The starting design is an antibody Fv that sits against a cupin type-2 domain-containing protein, with loops from both chains on the surface and the third heavy-chain loop, CDR-H3, in the middle. Nothing here is measured in an assay: the structures and all effects on binding are a model's predictions.

Target sequence: MSASAVSNPPPASNTTEAASNSTRTSSTPSPHAADLTISHASDATFTRGLRSFFEYRDLGVSAATQGGAVAHVIRAVPGTHATGVAHRHDASFQFVYVLKGWVEFEYESPVAGETVRTRLEAGSSVYQPPGIRHREVAHSEDVEMLEVCTPGVFGTEEVASVA

Starting Fv: VH: QVQLVQSGAEVQKPGASVKVSCKASGYTFNAYAINWVRQATGQGLEWMGWMTPYNGKTGYAQKFQGRVTLTRNTSISTAYMELTSLRSEDTAVYYCATSLGPGPEGPHYFDYWGQGTLVTVSS VL: DIQLTQSPSSLSASVGDSVTITCRASQGLSDDFAWYQQRPGKVPEVLIYAADELESGVPSRFSGSGSGTDFTLTISSLQPEDVATYYCQKYSNGKFTFGQGTRLEIK

Heavy- and light-chain residues carry H: and L:, numbered sequentially along each chain; target residues have no prefix. CDR-H3 reaches Leu50, Tyr56, His72 and Phe154. The other heavy loops cover Ser62, Ala63 and Gln66 to Gly68, while the light chain holds Arg48 and Glu158. This design is our first baseline.

We begin with H:Thr28→Asn/L:Asp32→Glu. The threonine rests on Ala63 and Gln66, the aspartate on Leu50. This variant is predicted to bind much more weakly. The asparagine hydrogen-bonds to the Ala63 backbone and the glutamate still meets Leu50, but the pose shifts and H:Pro107 leaves Gly49. These contacts don't explain so large a drop, and neither mutation can be singled out.

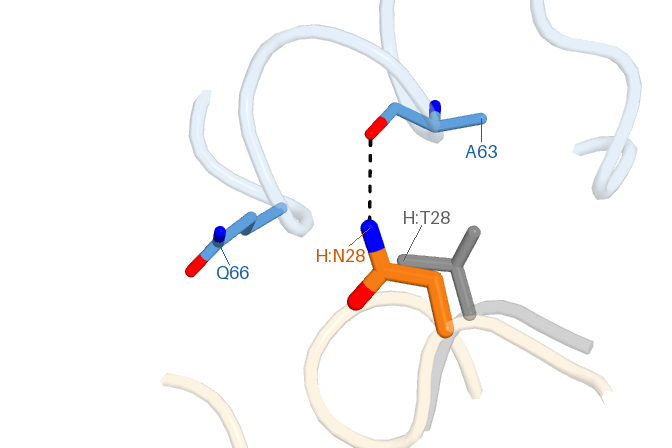
H:Thr28→Asn beside Ala63 and Gln66, with the old side chain gray, the new one orange and target residues blue. Here and below, any dashes link polar atoms that lie close in one sampled model; some don't hold up in repeat predictions, and the text doesn't count them.

In H:Gly106→Pro/L:Asp32→Phe, the glycine only grazes Gly49 and Leu50, and the aspartate again starts on Leu50. Predicted affinity is about the same. In a shifted pose, the proline meets Val153 and the phenylalanine lies against Arg51, while contacts with Val85 and Gly49 go. Gains and losses may cancel.

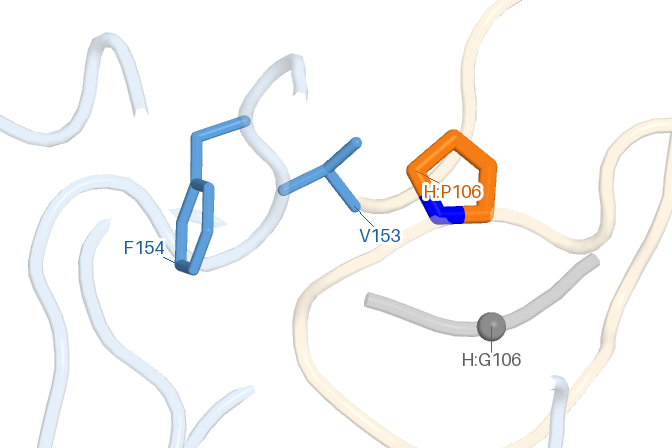
H:Gly106→Pro near Val153 and Phe154, with the old binder overlaid on the new pose.

Next comes H:Ala31→Tyr/H:Pro102→Leu/H:Pro107→Ile. The alanine touches Ser62, H:Pro102 lies on Tyr56 with a backbone hydrogen bond to His72, and H:Pro107 covers Gly49 and Leu50. The modelled interface deteriorates sharply. No reliable pose emerges, so there are no new contacts to read. The tyrosine may be too bulky, or losing both prolines may loosen CDR-H3.

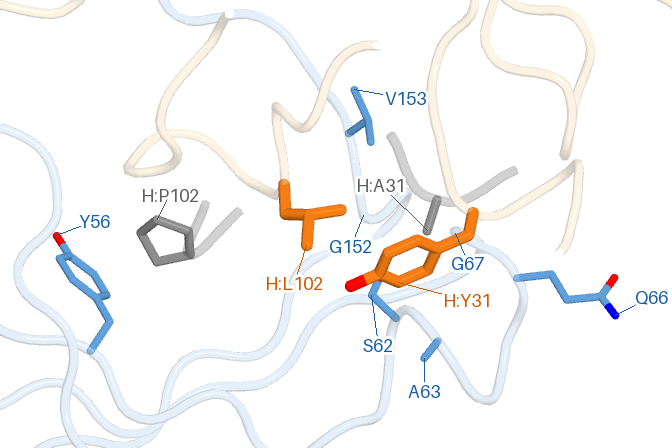
H:Ala31→Tyr and H:Pro102→Leu amid Tyr56, Ser62, Gln66 and Val153.

H:Ala31→Met/H:Pro107→Thr/L:Gly28→Gln revisits the residues on Ser62 and on Gly49 and Leu50, along with a glycine that has no stable contact. The modelled interaction gets weaker. Methionine reaches Ser62 and Ala63, but the pose moves and H:Thr28 loses Ala63. Neither the new threonine nor the glutamine engages the target. Lost nonpolar packing at H:107 is one plausible cause.

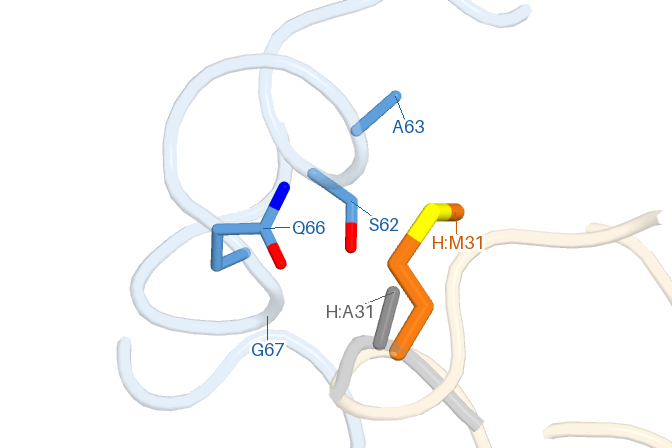
H:Ala31→Met with Ser62, Ala63, Gln66 and Gly67.

L:Gly28→Arg changes that uninvolved glycine alone. Predicted affinity holds level. The arginine finds no lasting partner either, probably because it is out of reach, though the pose shifts and L:Leu29 slips off Val85.

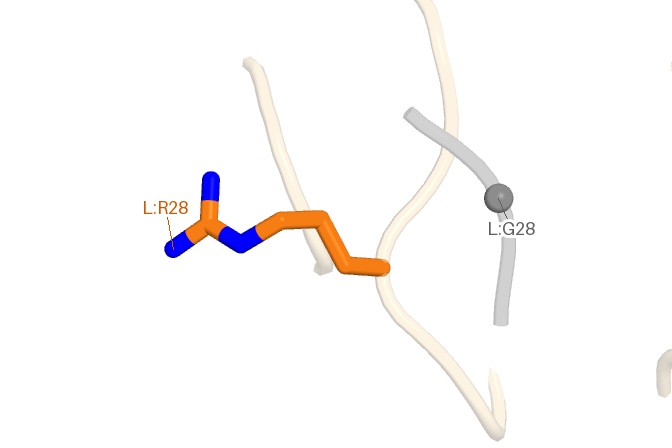
L:Gly28→Arg, with the old binder overlaid on the new pose and no target residue near enough to draw.

Now take H:Tyr32→Gly/H:Tyr54→Glu. The first tyrosine brushes Val153; the second lies across Gly67, Gly68 and Pro151. Predicted affinity is far lower, and the complex has no dependable pose. Removing a ring that may support the loops could be costly, as could putting a charge against this uncharged patch.

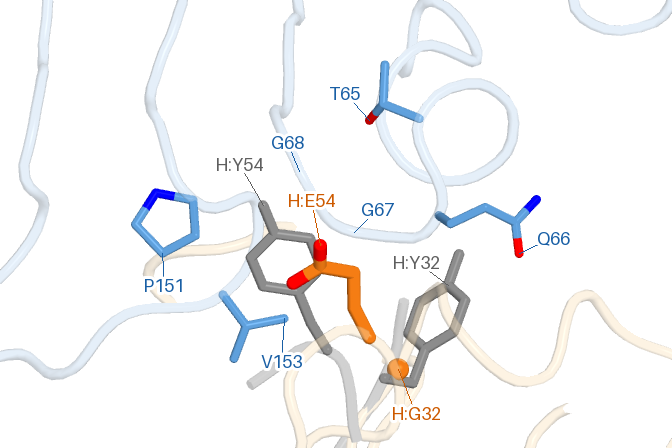
H:Tyr54→Glu and H:Tyr32→Gly near Gln66, Gly67, Gly68, Pro151 and Val153.

H:Thr52→Ala/H:Pro102→Asn replaces the threonine on Val153 and the proline at Tyr56 and His72. The modelled interaction is essentially unchanged. The alanine hardly reaches Val153 and the asparagine holds no steady contact, which suggests that neither original contact is indispensable.

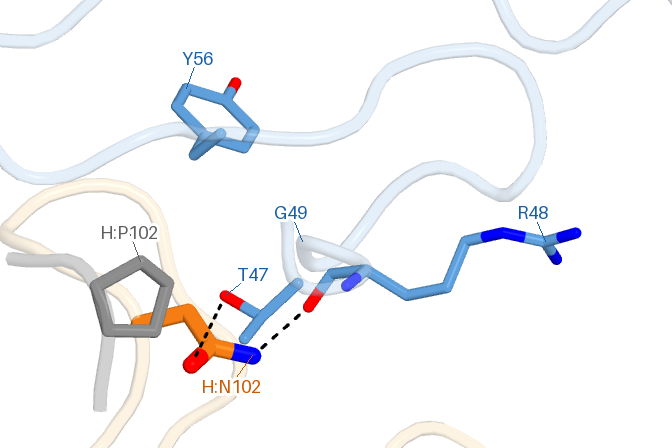
H:Pro102→Asn with Thr47, Arg48, Gly49 and Tyr56.

H:Ala31→Gly removes just the methyl group that sits on Ser62. The variant is predicted to bind more weakly. Glycine only skims Ser62, Gly67 and Val153. The methyl probably fills a small space, and glycine may also make the loop more flexible.

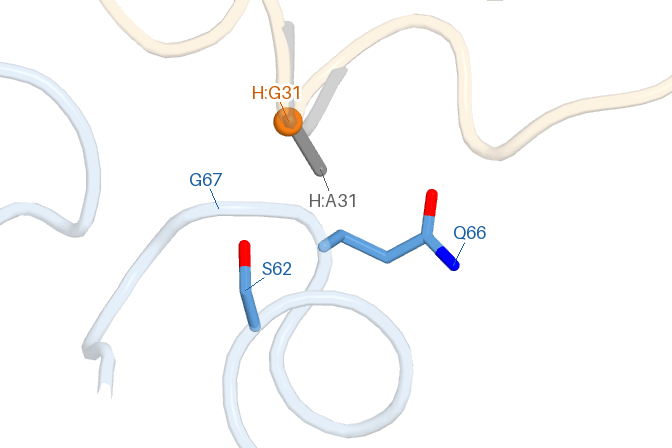
H:Ala31→Gly beside Ser62, Gln66 and Gly67.

H:Pro107→Leu alters only the proline over Gly49 and Leu50. The modelled interface improves, and this becomes the baseline. Leucine keeps Gly49, while H:Pro102 gains Arg48 and Gly49 and H:Pro104 forms a backbone hydrogen bond with Phe154. H:Glu105 moves clear of the like-charged Glu147, though the light chain gives up packing on Val85 and Leu50. The benefit seems to come from CDR-H3 resettling. Isoleucine and threonine came with other mutations, so we can't compare them directly.

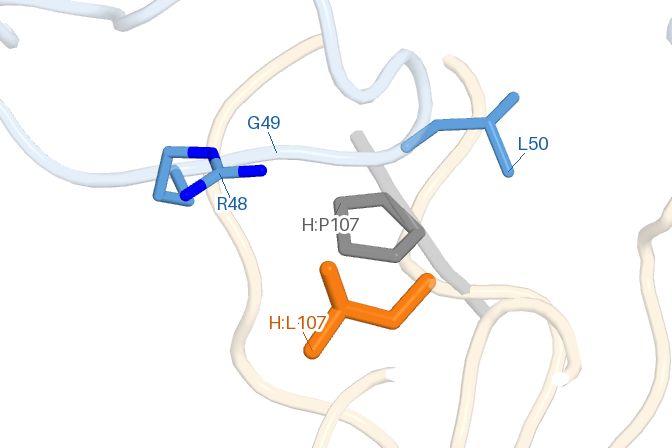
H:Pro107→Leu with Arg48, Gly49 and Leu50.

On that background we try H:Thr52→Ile/L:Glu53→Ile/L:Gly94→Asn. The threonine now only grazes Val153, the glutamate forms a salt bridge with Arg48, and the glycine lightly touches Thr156. Predicted affinity is higher, and all three carry forward. The isoleucines pack on Val153 and Arg48 respectively, and the asparagine lies on Gly155 and hydrogen-bonds to the Thr156 backbone. Together these gains apparently outweigh losing the salt bridge and H:Pro104's bond to Phe154.

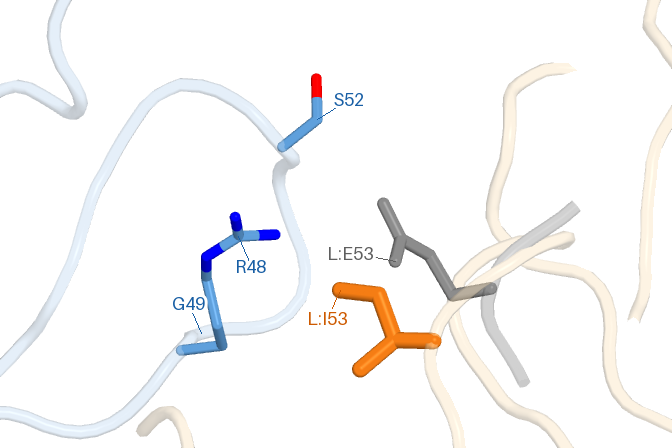
L:Glu53→Ile with Arg48, Gly49 and Ser52.

H:Lys57→Asn/L:Tyr49→Leu changes a lysine paired with Asp90 and a framework tyrosine at the fringe of Arg48 and Gly49. There is no clear change in predicted affinity. Asparagine lets go of Asp90, and leucine just brushes Gly49. The salt bridge may be worth little, as exposed ones often are.

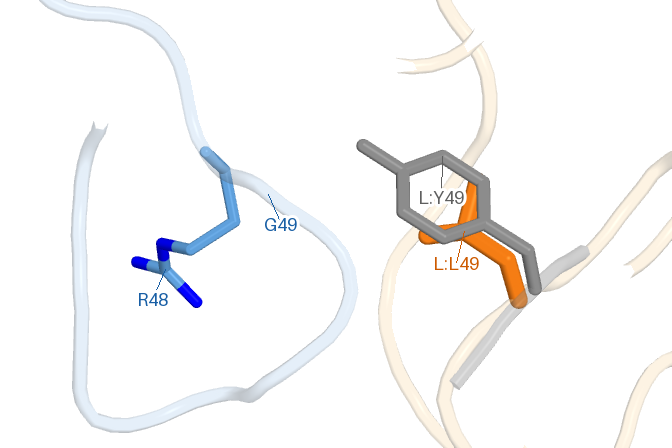
L:Tyr49→Leu beside Arg48 and Gly49.

With H:Tyr54→Asn/L:Ile53→Arg, we replace the ring on Gly67, Gly68 and Pro151 and the isoleucine on Arg48. The variant is predicted to bind about as tightly as the baseline. Asparagine keeps Gly67 and hydrogen-bonds to the Gln66 backbone, while arginine bonds to the Gly49 backbone. Hydrogen bonds seem to substitute for packing, so losing the H:54 ring is unlikely by itself to explain the earlier collapse.

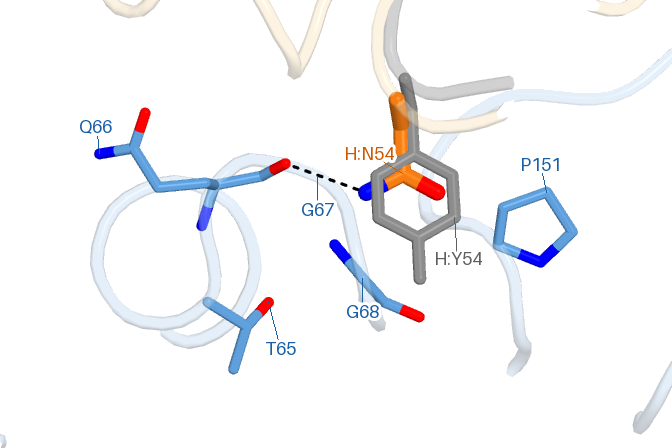
H:Tyr54→Asn near Gln66, Gly67, Gly68 and Pro151.

L:Ser30→Arg/L:Ser92→Tyr changes two serines at Glu158, the first hydrogen-bonded to it and the second scarcely in contact. The modelled interaction gets stronger, and the pair joins the baseline. Both new side chains pack on Glu158; the arginine also covers Val85 and keeps a backbone hydrogen bond to Glu158, despite lying near the positive Arg51. L:Asp32 no longer sits close to Glu158, and H:Glu105 gains a backbone bond with Phe154. Fuller packing and less acid-to-acid repulsion may both help.

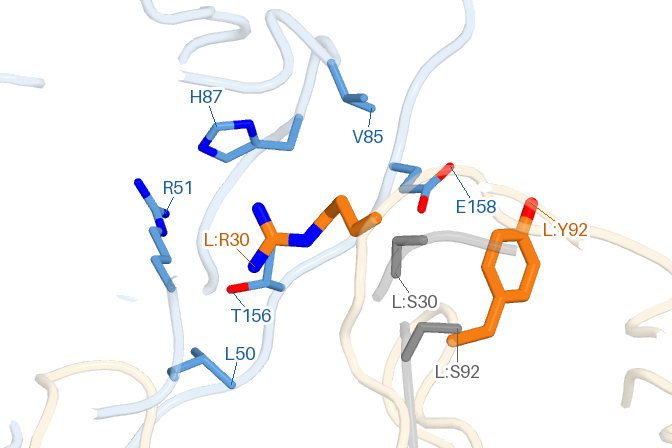
L:Ser30→Arg and L:Ser92→Tyr among Arg51, Val85, Thr156 and Glu158.

H:Pro104→Gln replaces a proline now nestled against His72, Cys149 and Phe154. The modelled interface neither improves nor deteriorates appreciably. Glutamine reaches Ile74 and Glu147 instead, apparently an even trade, and the proline stays.

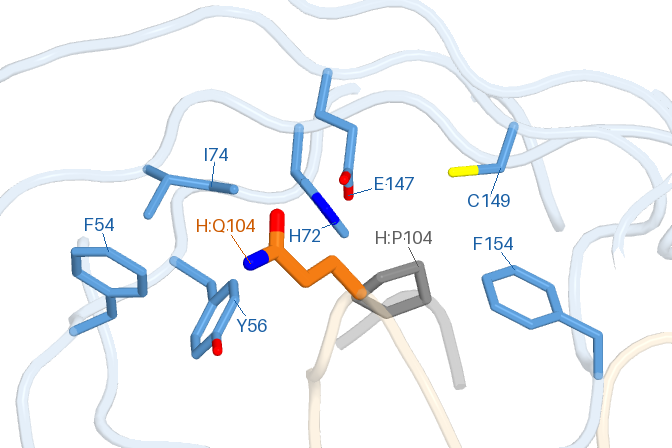
H:Pro104→Gln among His72, Ile74, Glu147, Cys149 and Phe154.

The best design overall therefore carries H:Thr52→Ile/H:Pro107→Leu/L:Ser30→Arg/L:Glu53→Ile/L:Ser92→Tyr/L:Gly94→Asn. It is predicted to bind far more tightly than the start, with a confidently modelled interface.

Final Fv: VH: QVQLVQSGAEVQKPGASVKVSCKASGYTFNAYAINWVRQATGQGLEWMGWMIPYNGKTGYAQKFQGRVTLTRNTSISTAYMELTSLRSEDTAVYYCATSLGPGPEGLHYFDYWGQGTLVTVSS VL: DIQLTQSPSSLSASVGDSVTITCRASQGLRDDFAWYQQRPGKVPEVLIYAADILESGVPSRFSGSGSGTDFTLTISSLQPEDVATYYCQKYYNNKFTFGQGTRLEIK

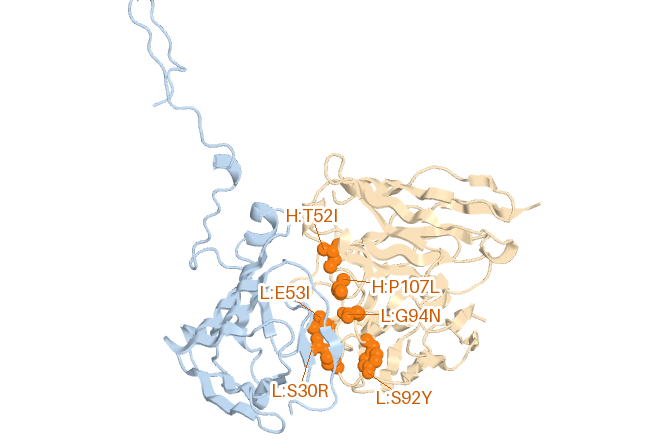
The final complex, with the target pale blue, the binder pale orange and the changed side chains as orange spheres.

So what does this target want? The predictions favor a CDR-H3 seated between the Gly49 loop and the stretch around Phe154. Leucine at H:107, finally resting on Val153, is the only gain traced to a single mutation. H:Glu105, never varied, ends up paired with Arg51 and hydrogen-bonded to Phe154 and Thr156. Around this core, the favored combinations put isoleucines at H:52 and L:53 against Val153 and Arg48, asparagine at L:94 on the Thr156 backbone, and large side chains at L:30 and L:92 around Glu158. The salt bridges to Arg48 and Asp90 appear dispensable, and H:54 accepts tyrosine or asparagine.

The predictions also favor keeping alanine at H:31: glycine is modelled as weaker, and larger residues appear only in variants with lower predicted affinity. They argue against combining glycine at H:32 with glutamate at H:54, or asparagine at H:28 with glutamate at L:32, and they offer no reward for a long side chain at L:28.